The starting design was a 118-residue nanobody set against a NIPSNAP family protein from Micrococcales.

Target sequence: MTFELRTYRSTPGRIDSLLARFRDHTDAIFATHGMVSLGYWVSDSDADTLIYVLRHDGDPALNWAAFQADPAWQAAKATSIEGGEIVADIQSIMMSPTDFSRAM

Starting nanobody: EVQLVESGGGLVQAGGSLRLSCAASGSISSSNTMRWYRQAPGKQRELVASIKSGDRTEYVDSVKGRFTISRDNAENTLYLQMNSLKPEDTAVYYCWDEKSKSEDGFYWGQGTQVTVSS

The two are predicted to dock like this:
Amino acid sequence: MTFELRTYRSTPGRIDSLLARFRDHTDAIFATHGMVSLGYWVSDSDADTLIYVLRHDGDPALNWAAFQADPAWQAAKATSIEGGEIVADIQSIMMSPTDFSRAM
Amino acid sequence: EVQLVESGGGLVQAGGSLRLSCAASGSISSSNTMRWYRQAPGKQRELVASIKSGDRTEYVDSVKGRFTISRDNAENTLYLQMNSLKPEDTAVYYCWDEKSKSEDGFYWGQGTQVTVSS
Repeated sequence: MTFELRTYRSTPGRIDSLLARFRDHTDAIFATHGMVSLGYWVSDSDADTLIYVLRHDGDPALNWAAFQADPAWQAAKATSIEGGEIVADIQSIMMSPTDFSRAM
Repeated sequence: EVQLVESGGGLVQAGGSLRLSCAASGSISSSNTMRWYRQAPGKQRELVASIKSGDRTEYVDSVKGRFTISRDNAENTLYLQMNSLKPEDTAVYYCWDEKSKSEDGFYWGQGTQVTVSS
């Protein structure tokens, strides 16, 4: 079981569109591909920055590949970017749990 | 954005050899984890080999002793040497780089087809 910290910087002015895509589409689709979100946050110091943590059941590279190929995701992404890209940058850190974390 | 371009596939007879290459547009270093995956018709993509920090290598059991993963950081290239090929090795082969991330996962290339005839 692998955990992943993801940090997205939205295109300026597009954070609400990015949040809506996660709320309305991305989170549910993750769940069908062994990708369980543990939380979504917006940075207090940068309102255009979304941070979230995923738990991966299985190989994260393969989970993401299946997610990318999902027609529901492809449709949601295509719709969200009709007015231009909404994500300017991303970072990702793969993480192993410690034994003192609360419920995971 | 990092692009990955696989090459070196082809049609070979069982028992033959092929060397696959993966050109990366970004820098490769000995600290990155890079991998080869493969996808046979009608099957899910599966891990084949990994090269990790310090060029430590790992292989799935079905290819141990036959396949060798390596890289040349100066040429930004990952390799898979495949010997003693079997018909069950027939698949599209994809390279993967842990640094090649996108908003919706990892960048994948088109892959390179390997066909092993009996």

Residues are numbered sequentially along each chain, not by an antibody scheme. Every structure and outcome here came from prediction, and none was measured in a lab.

The nanobody's CDR3 loop lay across the target's strands and helices. Its K101 met the strand residues I90 and S92, while the backbone of S102 and E103 hydrogen-bonded to target R6. Binder E103 formed salt bridges with R21 and K77, and binder D104 sat against the helical F67, Q68 and W73, also pairing with K77. Binder F106 packed on A61, W64 and M94. Nearby, framework residues Y37, R45 and W108, with CDR3's W96, covered the target's A61 and L62, and R35 in CDR1 paired with target D59.

Each candidate carried one or more swaps in the nanobody and was compared with the baseline, the best design up to that point.

## Candidate 1: D104→E

In the D104→E variant, the interaction with the target was predicted to weaken. Glutamate kept the salt bridge to target K77 but lost aspartate's hydrogen bonds to Q68 and W73 and its packing on F67. Binder E103 and F106 also lost some packing. Since the charge was unchanged, the extra methylene probably spoiled a fit that depended on length. The swap was dropped.

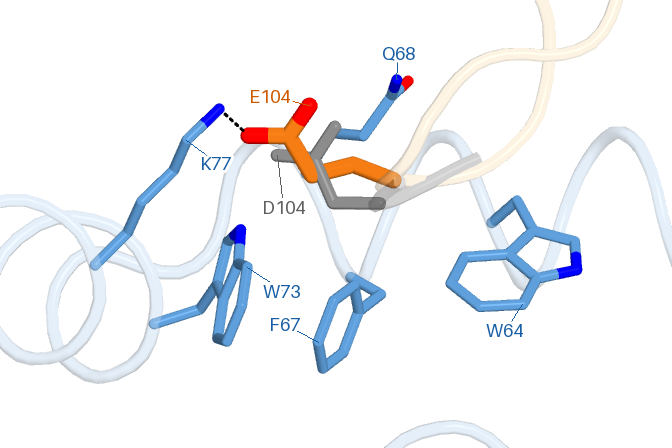
D104→E near target F67, Q68, W73 and K77, with the old side chain gray, the new one orange and target residues blue. Here and below, any dashes link polar atoms that lie close in one sampled model; only those that persist from model to model count as bonds in the text.

## Candidate 2: R35→L, S102→R, D104→S, G105→T

Against the baseline, this candidate was predicted to bind far more weakly. It could not be placed confidently on the target, so its contacts were unknown. The swaps removed the charges that had paired with target D59 and K77, and put a branched side chain where glycine had skimmed R6, W64 and Q68. No single swap could be blamed, and none was kept.

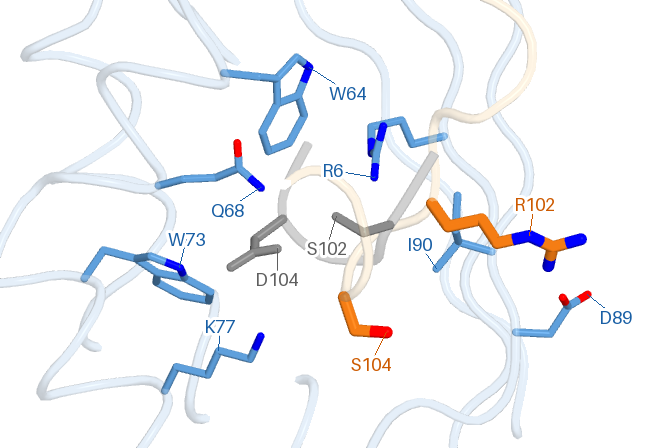
D104→S and S102→R laid onto the baseline's pose, near target R6, Q68, W73 and K77.

## Candidate 3: S102→T, G105→L, F106→H

The predicted change in binding for this trio was a large decrease, with no reliable pose. Leucine added bulk at binder position 105, and histidine offered a smaller, more polar ring to the target's A61, W64 and M94. Either might have unsettled the loop. The baseline stayed.

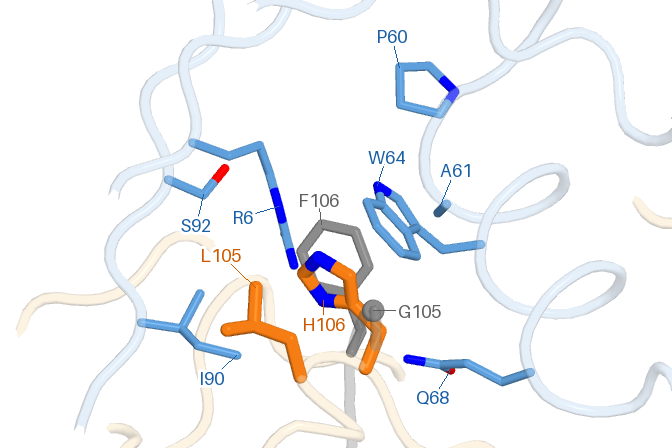
F106→H and G105→L near target R6, A61, W64 and Q68.

## Candidate 4: F106→Y

With F106→Y, the modelled interaction was essentially preserved. Tyrosine still packed on target A61 and W64, although the M94 contact and the backbone hydrogen bond to Q68 disappeared. The site seemed to accept an added hydroxyl as long as the ring remained. The swap was not adopted.

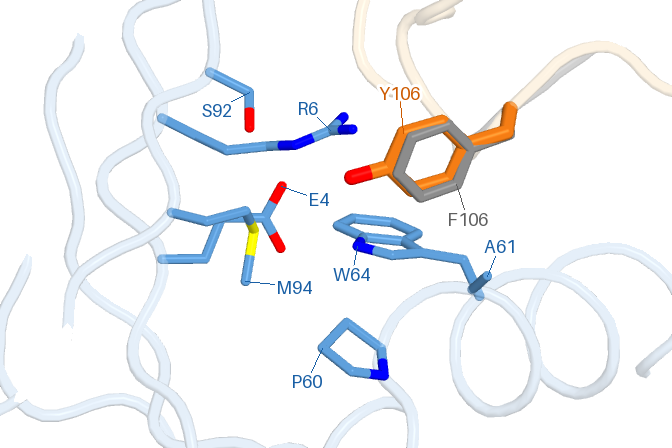
F106→Y beside target A61, W64 and M94.

## Candidate 5: S102→G, G105→P, F106→I

Next to the baseline, this variant was expected to bind much less tightly. No dependable pose emerged. Glycine loosens a backbone, proline restricts it, and isoleucine lacks the flat face that binder F106 had presented to target W64. The loop may have lost its shape, and all three swaps were discarded.

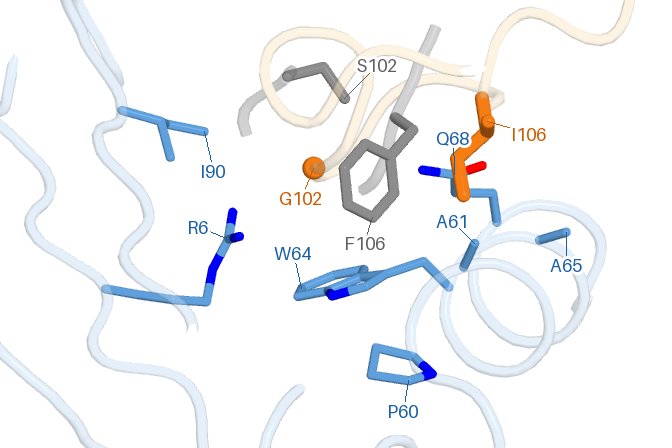
F106→I and S102→G near target R6, A61, W64 and I90.

## Candidate 6: S102→R

For S102→R, predicted binding showed little change. The hydrogen bond to target R6 survived, as it came from the backbone. Arginine added packing on Q68 but brought positive charge near K77, and binder Y37, D104 and F106 each gave up a contact. Gains and losses may have cancelled, and the baseline was retained.

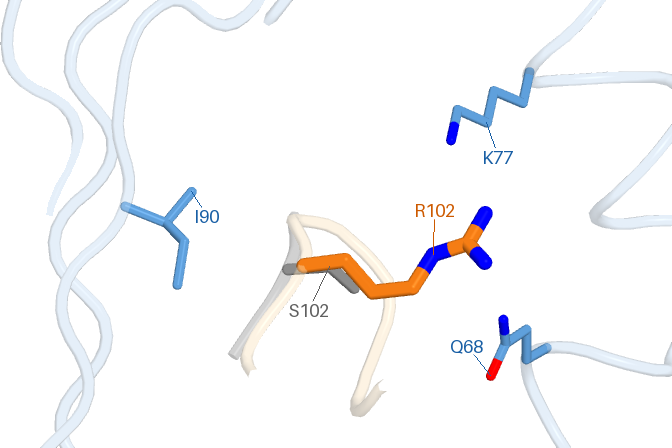
S102→R near target Q68, K77 and I90.

## Candidate 7: S53→R, S102→T, F106→Y

In this variant, the interaction was predicted to strengthen. Position 53, in CDR2, had no steady target contact before or after. Binder T102 kept the backbone bond to R6, and Y106 packed on A61 and W64 but not M94. Binder G105 gained a backbone hydrogen bond to R6, while D104 lost one of its bonds to Q68.

Threonine's branching may have steadied the loop, but that swap was never tested alone, and F106→Y had been neutral by itself. All three swaps entered the new baseline.

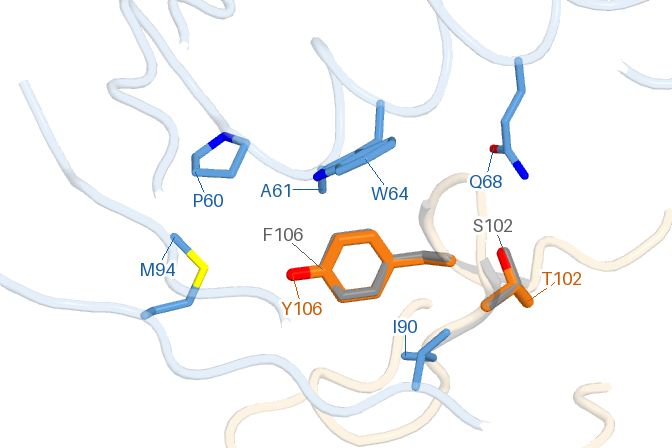
F106→Y and S102→T near target A61, W64, Q68 and I90.

## Candidate 8: E103→D, D104→Y, G105→K

Compared with the new baseline, this candidate was predicted to bind far more weakly, and its placement was uncertain. It shortened the acid that had reached target R21 and K77, replaced the neighboring acid with a bulky ring, and added a lysine where the backbone met R6. A less acidic loop plausibly suited this basic patch poorly. Nothing was carried forward.

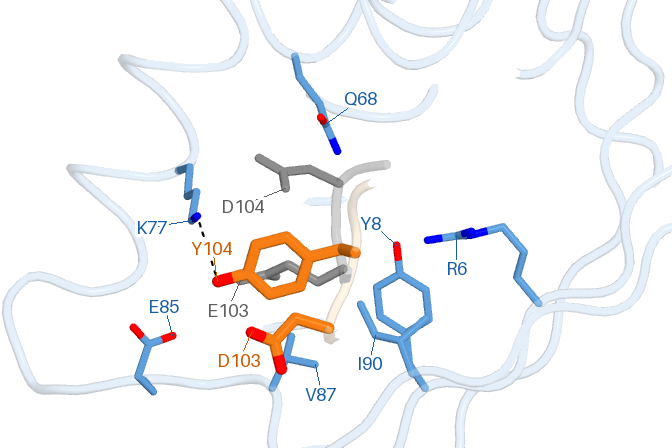
D104→Y and E103→D near target R6, Y8, Q68 and K77.

## Candidate 9: R35→S, E103→D, G105→E, Y106→L

Computed binding fell sharply with these swaps, leaving no trustworthy pose. The binder lost its partner for target D59, some reach toward R21, its glycine beside R6 and its ring against W64. Although the loop became more acidic, charge alone apparently could not make up for the other changes. The baseline stood.

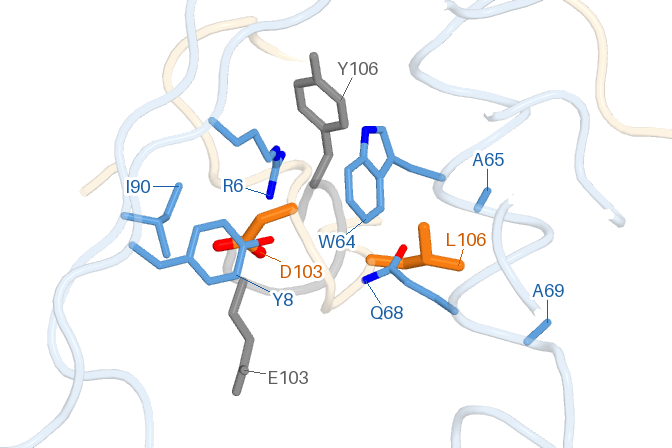
E103→D and Y106→L laid onto the baseline's pose, near target R6, Y8, W64 and Q68.

## Candidate 10: G105→S

In the G105→S variant, the modelled interaction was weakened. Serine packed on and hydrogen-bonded to target Q68, but glycine's backbone bond to R6 was lost. Binder E103 and D104 gained hydrogen bonds, so the contacts alone did not explain the decline. Position 105 may need the tight fit or backbone angles that glycine allows, which would agree with every substitution tried there. Glycine stayed.

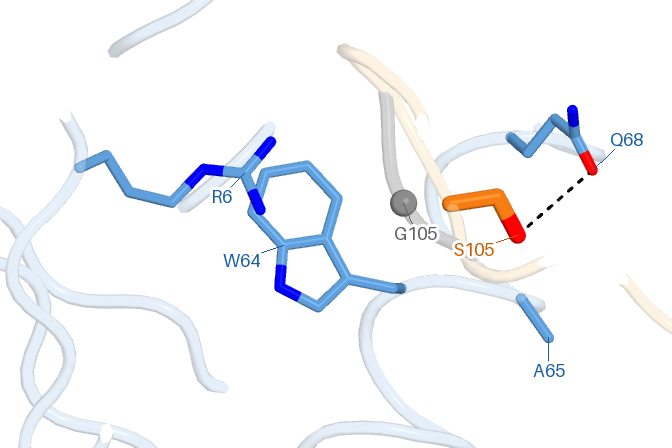
G105→S near target R6, W64, A65 and Q68.

## Candidate 11: R35→I, K101→R, Y106→W

Set against the baseline, this variant was expected to bind far less tightly. The salt bridge to target D59 vanished. Binder R101 packed along I90, Q91 and S92 without lysine's hydrogen bonds, and W106 reached M94 but lost the backbone bond to Q68. Binder G105 also let go of R6, though E103 and D104 gained bonds. The larger side chains may have shifted the loop, but the cause was not isolated. The swaps were dropped.

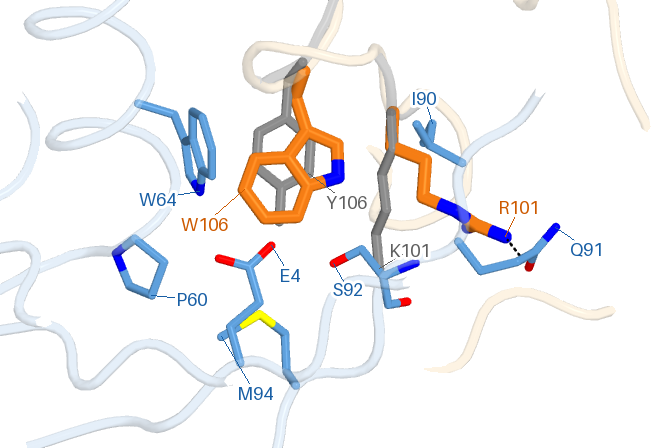
Y106→W and K101→R near target W64, I90, Q91, S92 and M94.

## Candidate 12: K101→I

The predicted change for K101→I was an increase in binding. Lysine had hydrogen-bonded to target S92, whereas isoleucine gave up those bonds and packed along I90, Q91 and S92. Binder D104 also regained a hydrogen bond to Q68.

Because this swap came alone, the gain could be assigned to it. An uncharged side chain probably covered the strand without the cost of stripping water from a charged group. This became the baseline.

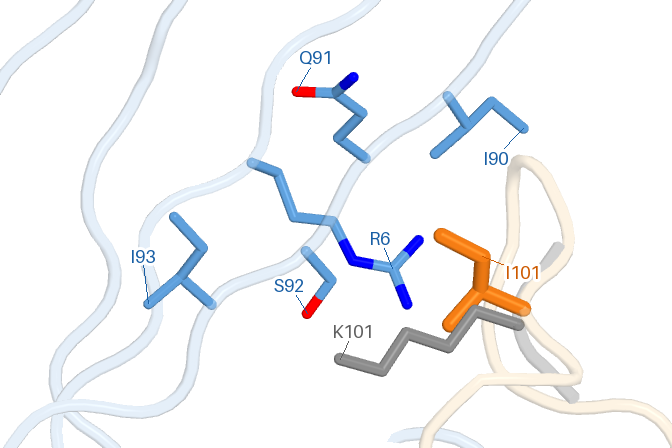
K101→I beside target I90, Q91 and S92.

## Candidate 13: I101→R, D104→A, G105→S, Y106→I

Here the interaction was predicted to be greatly weakened, and no pose was convincing. The swaps returned charge to the binder's position 101, removed the acid facing target W73 and K77, repeated the unfavorable G105→S, and took the ring away from W64. Their separate costs were unknown, and none was kept.

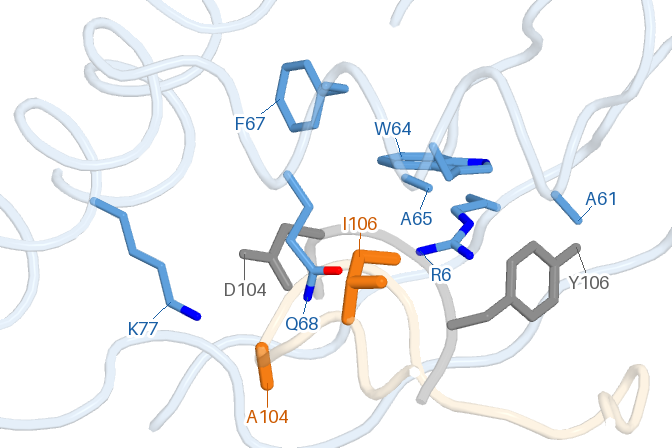
D104→A and Y106→I laid onto the baseline's pose, near target W64, F67, Q68 and K77.

## Candidate 14: R35→N

The R35→N variant and the baseline were predicted to bind about equally. Asparagine made no steady target contact, so the salt bridge to D59 was lost at little apparent cost. Such pairs often contribute little when water can compete for both charges. The baseline was unchanged.

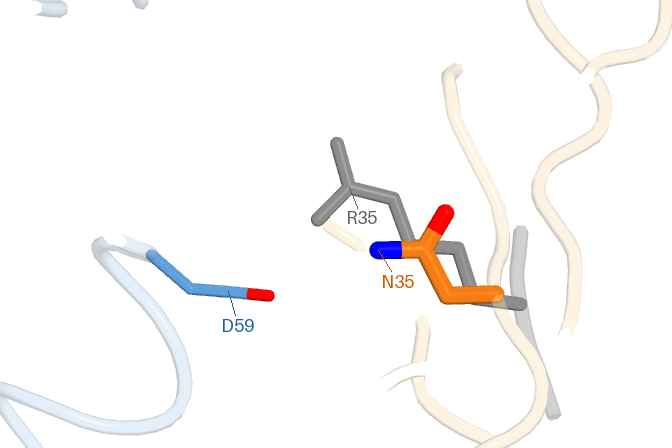
R35→N near target D59.

## Candidate 15: K99→G, I101→K, T102→G, Y106→W

Predicted binding for this set showed a large decrease. Position 99 had no steady target contact either way. Binder K101 recovered its bonds to S92 but lost packing on I90 and Q91, while G102 and G105 no longer hydrogen-bonded to R6. Binder W106 spread onto P60 and M94, and Y37 and D104 lost contacts. Undoing K101→I probably hurt, and the new glycines may have loosened the loop. The candidate was set aside.

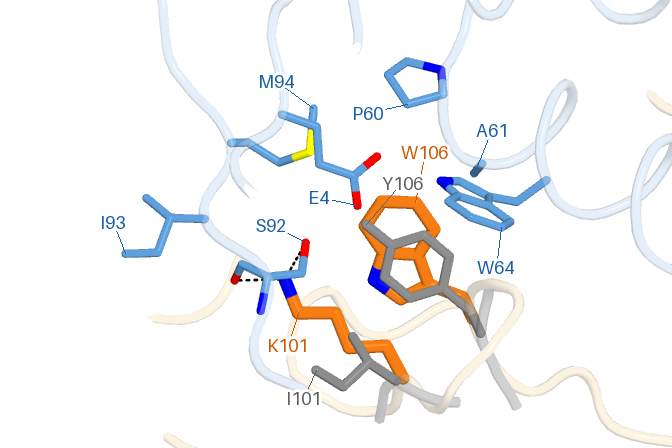
Y106→W and I101→K near target P60, W64, S92 and M94.

## Candidate 16: I101→V, E103→P, D104→S

In this variant, the computed interaction was much weaker. Binder V101 reached only I90. P103 packed on V87 and I90 but lost the backbone bond to Y8 and the salt bridges to R21 and K77. S104 kept a hydrogen bond to W73 without pairing with K77, and Y106 gained one to target E4. Losing both acids was a likely cause, although the smaller valine could have contributed. The baseline held.

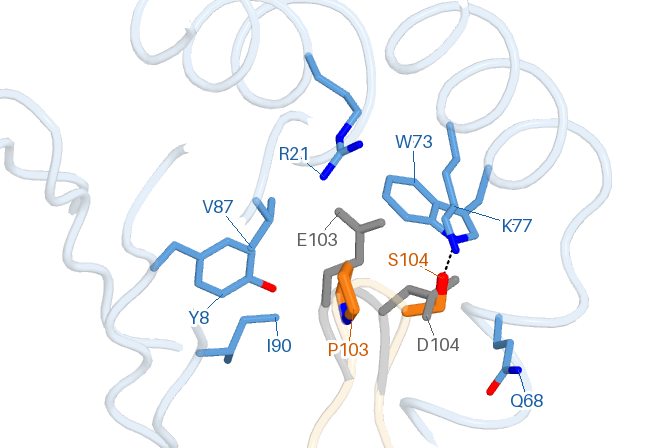
E103→P and D104→S near target Y8, R21, W73, K77 and V87.

## Candidate 17: R35→N, K99→G, I101→Y, T102→I

Relative to the baseline, this candidate was predicted to bind more tightly. Neither N35 nor G99 contacted the target steadily. Binder Y101 covered I90, Q91 and S92, and I102 kept the backbone bond to R6. Binder W96 and E98 gained packing on M94, and Y106 hydrogen-bonded to E4 while leaving A61. Binder E103 lost its packing on K77.

The loop may have settled more closely onto the strands. R35→N had been neutral alone, and the others were not isolated, so the credit stayed with the set. All four were kept.

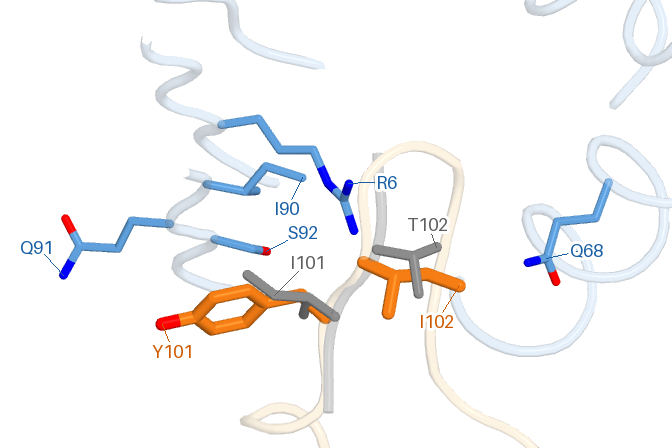
I101→Y and T102→I near target R6, I90, Q91 and S92.

## The final design

Candidate 17 was the best overall, with a confidently modelled interface and far stronger predicted binding than the start. It differed from the start by R35→N, S53→R, K99→G, K101→Y, S102→I and F106→Y.

Final nanobody: EVQLVESGGGLVQAGGSLRLSCAASGSISSSNTMNWYRQAPGKQRELVASIKRGDRTEYVDSVKGRFTISRDNAENTLYLQMNSLKPEDTAVYYCWDEGSYIEDGYYWGQGTQVTVSS

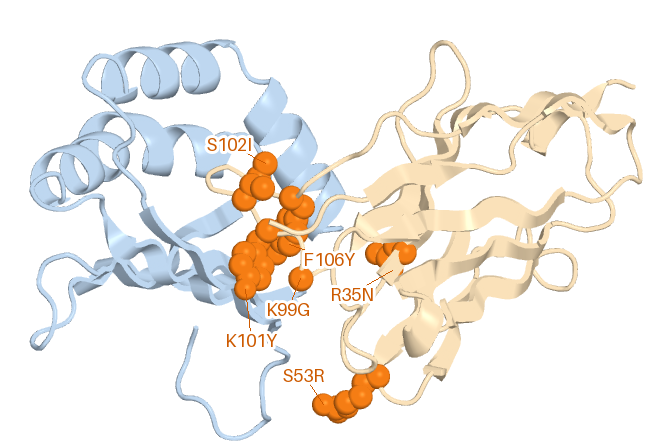
The final complex, with the target pale blue, the binder pale orange and side chains that differ from the start as orange spheres.

## What this target wants

The predictions favor a binder whose CDR3 carries most of the interface. Position 101 suits an uncharged side chain, isoleucine or tyrosine, large enough to cover the target's I90 to S92. Position 102 bonds to target R6 through its backbone and accepts varied side chains, with branched ones present in the improved designs.

The favored loop then runs through glutamate at 103, reaching target R21, and aspartate at 104, fitting Q68, W73 and K77. Glycine follows at 105 beside target R6, then phenylalanine or tyrosine at 106 against W64. Binder Y37, R45, W96 and W108 covered the target's A61 and L62 patch but were never varied, while the salt bridge from position 35 appeared dispensable.

The predictions argue against lengthening D104, adding a side chain at 105 or keeping lysine at 101. Replacing E103, removing the acid at 104, or using tryptophan, histidine or an aliphatic residue at 106 also looked unfavorable, though those swaps were seen only in combination with others.